Q: How does a small protein grip a surface where lysines and arginines mingle with polar groups and hydrophobic side chains? That is the problem at this site on a VapC45 PIN like domain-containing protein from Rhodobacterales.

The target sequence is: MVKVLFDHNMPPCIARAMHELIRIDDHEAYALREKFPTNISDIDYFSKLNRDWIVVSKDLQNSRKKAERSAILRNRVVAFYLSPSLQKKKVGEQAAAIMWHWDKMLAHRANVENGLFLLPENKSRFKSL

The starting minibinder is: GRIRVRLDPERERVRIEQDDDIIVAELPPDAEFIKAYRPDGTLAFVLVLDDDERMLGQILDRNGEVIGRAHLERDPDGNTFTGEVELQ

Backbone model:
């Protein structure tokens, strides 16, 4: 079982749609506000995660901050950040791209101990950040 | 410290050199992920091929903690990736 957490910068409706599609295989997806207080800091919620979790975010600049990177890595989280081109797409297109990459996201969670990765618009390998 | 990863697709092997340590692991035909184990059975390296030119390396201690990371670049010889280990 893998659990996907959509960071506060992601539309909650994407989490709802993804949850319904992946629960068939006993996976789960949540908007951050469904699992944590609305004002929880990034560092604090990462500290409550583990190897069961994937995080999806569109704040690519946060992926470069040492404190955020360290929190992701030490808590064994795998995080995907939407590419700039994908961030410009409509919400439905973002949801479709995330689902199009779902099998590779699962493979990364299963094989990589932790990491930060770019989620591209087109079907391709994920670049590590 | 530096890390060097040499691919040998014909023998289905990969050779990982980190400082003075050498580990040989299997290279599946379409491997995106390579896991290399020490003789004692503990996981030593996880390698992720980003594209034809770049690779992410994770170095683990015997307790399963990631103690280093490297972004490797493909060398001109075509079969070797080289990078510097960033300690955690």
């Amino acid at each position: 079982m893998v659990k996907v957490l959509f960071d506060h910068n992601m539309p909650p409706c994407i989490a709802r749609a993804m949850h319904e599609l992946i629960r068939i295989d006993d996976h789960e997806a949540y908007a951050l506000r469904e699992k944590f207080p609305t004002n929880i800091s990034d560092i604090d919620y990462f500290s409550k995660l583990n190897r069961d979790w994937i995080v999806v975010s569109k704040d690519l600049q946060n992926s470069r901050k040492k404190a955020e990177r360290s929190a992701i890595l030490r808590n064994r989280v795998v995080a995907f950040y939407l590419s700039p081109s994908l961030q410009k797409k409509k919400v439905g297109e973002q949801a479709a791209a995330i689902m199009w990459h779902w099998d590779k996201m699962l493979a990364h969670r299963a094989n990589v101990e932790n990491g930060l990765f770019l989620l591209p618009e087109n079907k391709s390998r994920f670049k590590s950040l | 410290g530096r890390i060097r990863v040499r691919l040998d697709p014909e023998r289905e092997r990969v050779r990982i050199e980190q400082d003075d340590d050498i580990i040989v692991a299997e290279l599946p035909p379409d491997a995106e992920f390579i896991k290399a184990y020490r003789p004692d059975g503990t996981l030593a390296f996880v390698l992720v091929l980003d594209d034809d030119e770049r690779m992410l390396g994770q170095i683990l201690d015997r307790n399963g903690e990631v103690i280093g990371r490297a972004h490797l670049e493909r060398d001109p010889d075509g079969n070797t990736f080289t990078g510097e280990v960033e300690l955690q």

A: It has to cover nonpolar surface while finding partners for the polar groups it takes away from water. The starting design approaches this with several strands and their neighbouring loops. Every structure and outcome here is computed, so each verdict comes from a prediction and not an assay.

Q: Is the binder substitution D50I an upgrade over the starting design for binding?

A: No, it's a predicted downgrade. The binder's loop residue D50 rests against target K127 and S128 and hydrogen bonds to S128, including its backbone. With isoleucine, the binder cannot be placed reliably. A plausible reading is that this branched hydrocarbon gives up the hydrogen bonds without supplying enough in return.

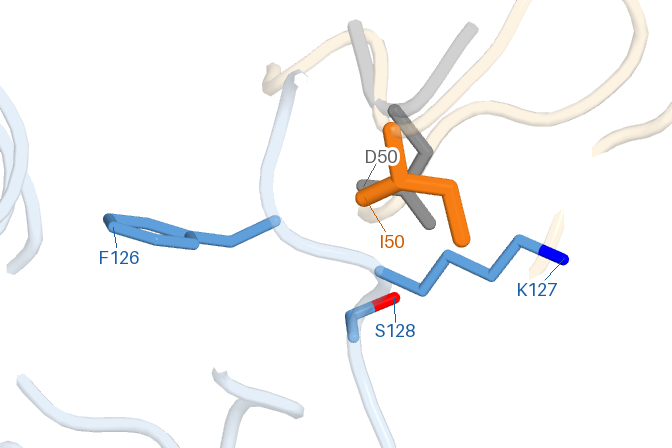
D50I is laid onto the earlier pose, with the old side chain gray, the new one orange, and target F126, K127 and S128 blue. The close-ups each come from a single predicted structure, whose polar contacts are dashed; the description keeps to bonds found in a majority of the models.

Q: Back on the starting design, does L43F weaken binding?

A: Yes, it's predicted to. Binder L43 lies in a loop without lasting contact with the target, and the phenylalanine design has no dependable binding arrangement. The contacts don't explain the loss, and the starting design stays.

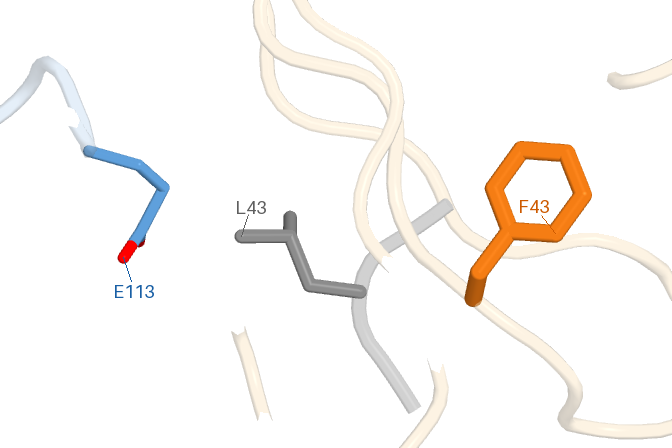
L43F is overlaid on the earlier pose near target E113.

Q: Is the L49F+E65L design an improvement for binding the target?

A: No, it's predicted to be on par. Both binder positions are in loops. F49 leans on target R125 as leucine does, while L65 gives up only a glancing contact with target R76. Neither substitution is kept.

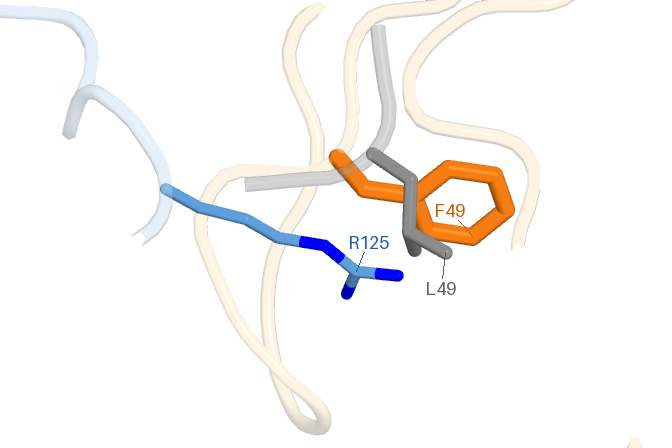
L49F is shown beside target R125.

Q: Is binding better after L43K, or not?

A: Better, yes, in the prediction. Where leucine has no regular partner, the binder's K43 forms a salt bridge with target E113. Lysine carries a positive charge on a long, flexible arm, which probably lets it reach this acidic spot in a largely basic site. This becomes the best design so far.

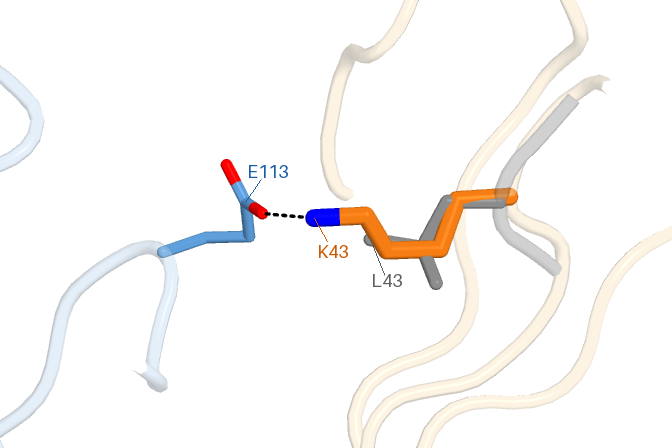
L43K is shown with target E113.

Q: With K43 in place, is P39D an upgrade for binding?

A: No, it's a sideways move in the model. Neither proline nor aspartate at this binder loop position keeps contact with the target, which may be why the added charge matters little. P39 stays.

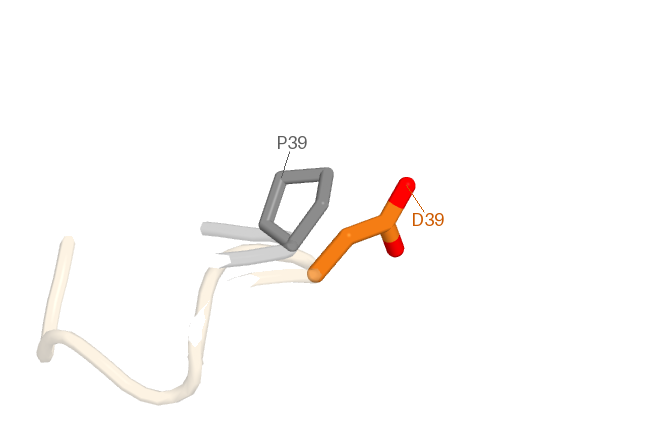
P39D is shown with no target residue close enough to draw.

Q: Does E32S weaken binding?

A: No, predicted binding looks unaffected. The binder loop loses its salt bridge to target K104, and S32 only grazes target R125. Elsewhere, binder R54 settles against target K127. Either the bridge is worth little or the new contact offsets its loss. The substitution is not carried forward.

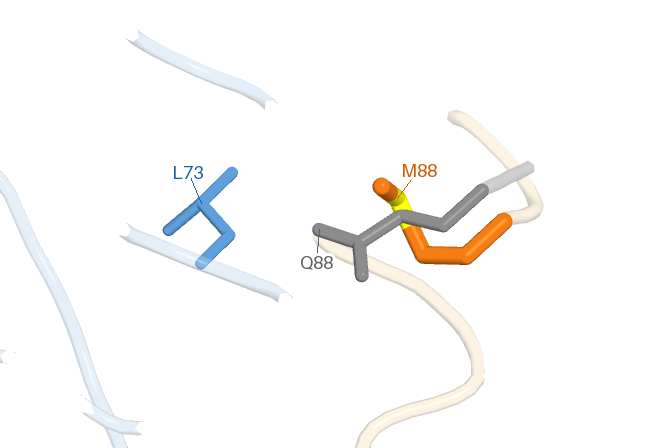
E32S appears with target K104, H108 and R125.

Q: Is the Q88M design an improvement over the best design so far?

A: A correction to the order is needed here, since Q88M comes before E32S. The conversation from the beginning, in the proper order, follows.

Q: How does a small protein grip a surface where lysines and arginines mingle with polar groups and hydrophobic side chains? For the target and minibinder above, where does the best design stand after P39D?

A: It carries L43K alone, and both Q88M and E32S are compared with that same design.

Q: Then does Q88M weaken binding?

A: No, modelled binding looks unaffected. At the binder's chain end, glutamine only brushes target L73, whereas methionine packs against it. The hydrophobic pairing brings no clear gain, perhaps because a terminal residue is mobile, and it is not kept.

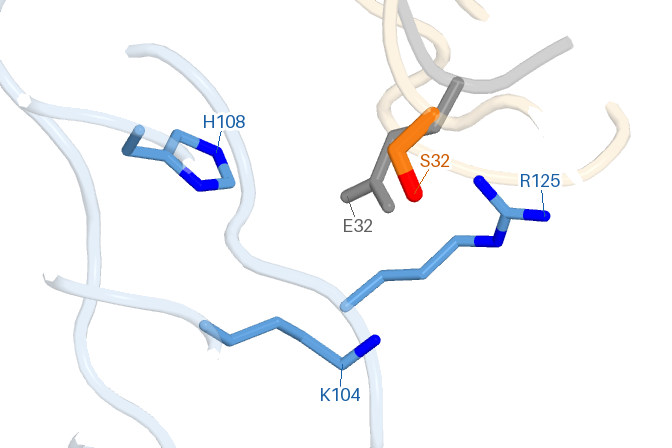
E32S is shown with target K104, H108 and R125.

Q: Is binding better after D50I+H71S, or not?

A: Not. It's predicted to be far worse. The binder gives up the hydrogen bonds from D50 to target S128, along with strand residue H71, which lightly touches target S128 and L129. No reliable placement emerges. D50I is harmful alone in the starting design, but the share due to H71S is unknown. Both are dropped.

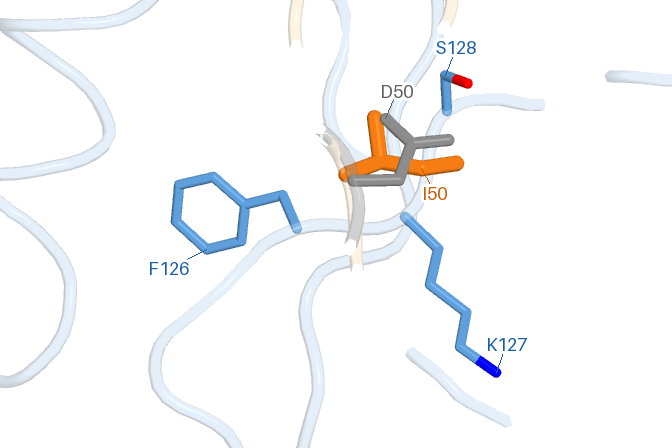
D50I is overlaid on the earlier pose beside target F126, K127 and S128.

Q: Is V66Y an upgrade over the best design so far?

A: Yes, it's a large predicted upgrade. Binder V66, in a loop, lies against target E113, while tyrosine reaches target N114. Binder Q58 also gains packing on E113, and binder R69 trades its hydrogen bond to N114 for one to the backbone of target L129. The broad ring may cover this target loop better and help seat the neighbouring strands. Y66 is carried forward with K43.

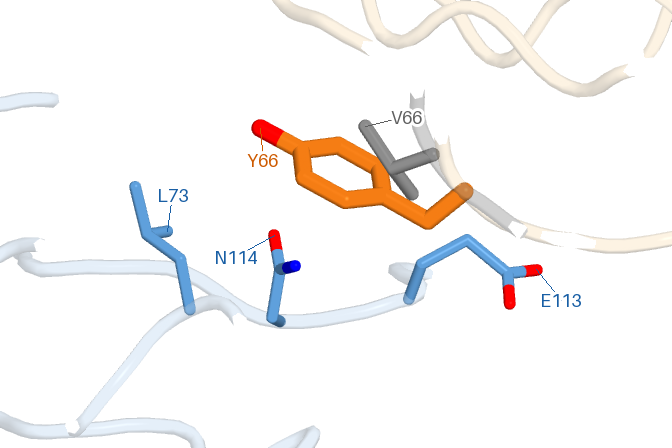
V66Y is shown with target L73, E113 and N114.

Q: Does F33V+G64W weaken binding?

A: Yes, by a wide margin in the prediction. On a binder strand, F33 spans target A107, H108, N111 and V112 at the end of a helix, and valine retains only V112. In the loop, W64 merely skims target R76, as glycine does. Lost ring packing is the likelier cause, though the substitutions aren't separated. Neither is kept.

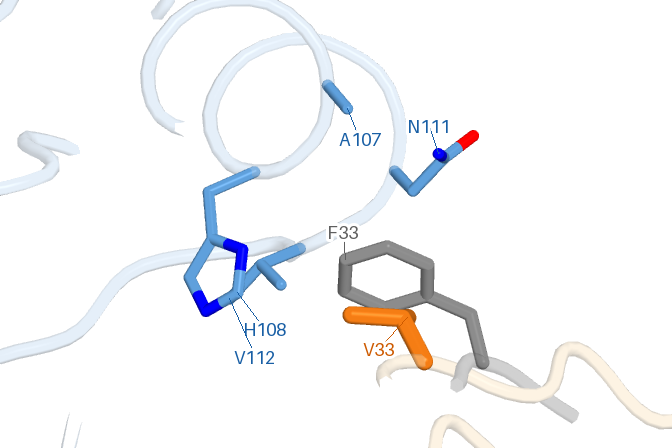
F33V is shown against target A107, H108, N111 and V112.

Q: Is the F33M+L60F design an improvement for binding?

A: No, it's computed to be a big step backward. M33 holds target H108 and N111 but loses A107 and V112. On another strand, F60 hardly meets target E113, where leucine packs. Binder V46 gains contact with N111, but the K43 salt bridge disappears, as do hydrogen bonds from binder K35 to N111 and from the binder's L49 backbone to target R125. The pair seems to unsettle the wider interface and is discarded.

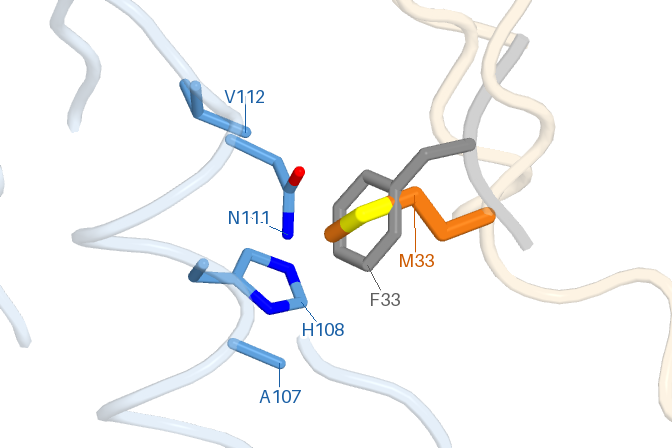
F33M is shown against target A107, H108, N111 and V112.

Q: Is binding better after E86W, or not?

A: Not. It's expected to be much worse. Neither side chain at this binder loop position holds a contact with the target, and the one change elsewhere is that binder L49 gains packing on target R125. That doesn't account for the drop. E86 stays.

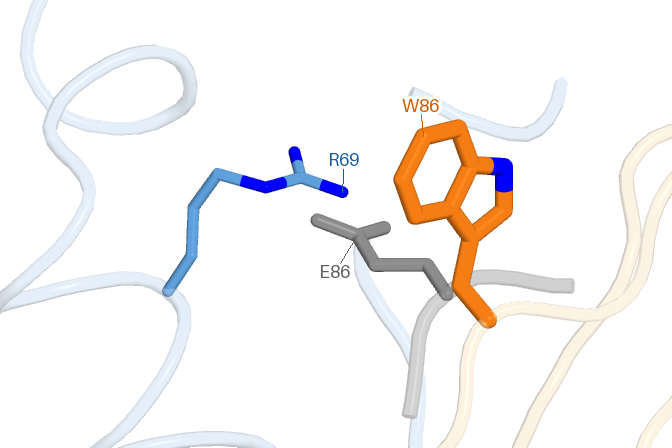
E86W is shown with the target's R69.

Q: Is F33M+D50H an upgrade for binding?

A: No, it's a steep predicted downgrade. The pair replaces the binder's ring on the target helix and an aspartate that now only brushes target R125 through S128. The resulting complex is too uncertain to read new contacts from, so neither substitution can take the blame alone. Both are set aside.

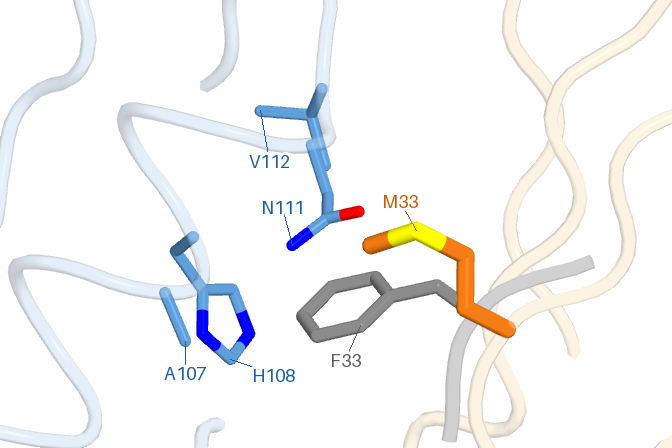
F33M is overlaid on the earlier pose with target A107, H108, N111 and V112.

Q: Does P39D+D50W weaken binding?

A: No, it's predicted to strengthen it. Binder W50 packs against target F126, K127 and S128, where aspartate makes only faint contact. D39 still has no steady partner, and P39D alone is neutral in an earlier design, so tryptophan probably supplies the gain. Its wide, flat ring may cover this loop in a way that isoleucine cannot. Both substitutions join the best design so far.

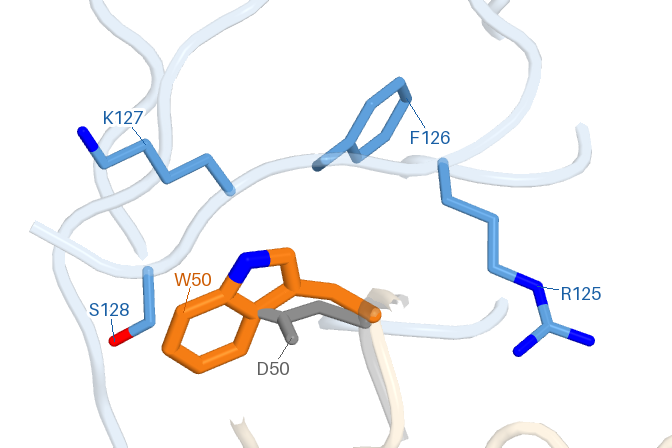
D50W is shown with target R125, F126, K127 and S128.

Q: Is the L56N design an improvement for binding the target?

A: No, it's a large step backward in the model. Binder strand residue L56 sits against target F117 and S128, and asparagine keeps only S128. Binder Y66 shifts from target E113 to L73, and binder R69 loses its contact with L73 and its hydrogen bond to S128. A new hydrogen bond from the binder's G64 backbone to target R76 doesn't make up the difference. A polar amide is presumably a poor partner for the F117 ring, and leucine stays.

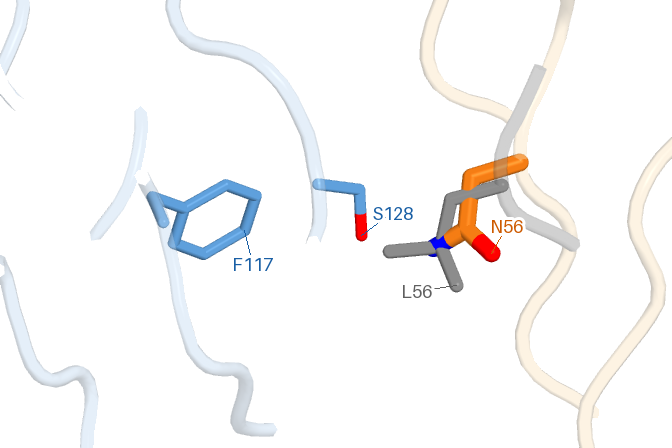
L56N is shown with target F117 and S128.

Q: Is binding better after L56R+Y66A, or not?

A: Not. It's predicted to be far worse, with no trustworthy placement. Arginine puts a charge where binder L56 meets target F117, and alanine removes the ring lying on target E113 and N114. Either could hurt, and neither is kept.

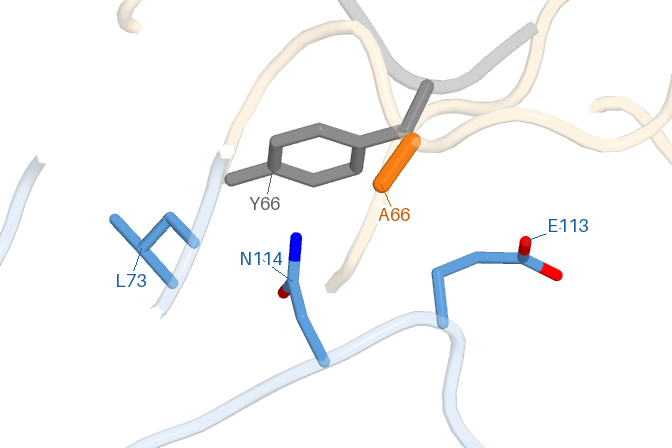
Y66A is overlaid on the earlier pose with target L73, E113 and N114.

Q: Which design comes out best overall?

A: The one carrying P39D+L43K+D50W+V66Y. It is predicted to bind far better than the start, and its interface is modelled with confidence.

Its sequence is: GRIRVRLDPERERVRIEQDDDIIVAELPPDAEFIKAYRDDGTKAFVLVLWDDERMLGQILDRNGEYIGRAHLERDPDGNTFTGEVELQ

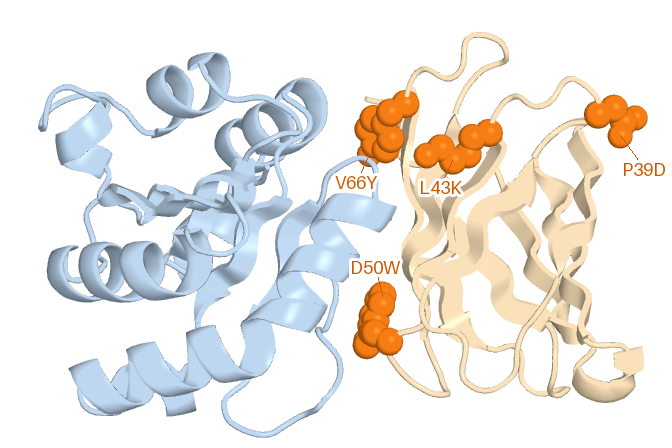
The whole final complex shows the target in pale blue and the binder in pale orange, with side chains that differ from the start as orange spheres.

Q: What does this target want from a binder?

A: The predictions favor broad rings at three binder positions: F33 over target A107, H108, N111 and V112, W50 along target F126 to S128, and Y66 on target E113 and N114. They also favor a hydrophobic leucine at 56 against target F117 and a positive lysine at 43 for E113. Around these, binder K35 hydrogen bonds to target N111, binder Q58 to the target's E113 and N114 loop, and binder R69 and H71 to the target's last residues.

They disfavor asparagine at 56, isoleucine at 50, and designs that replace F33, although that last evidence comes only from paired substitutions. Aromatic bulk isn't useful everywhere, since phenylalanine at 43 and tryptophan at 86 both lower predicted binding. Rings fare best where they have a stretch of target surface to lie against.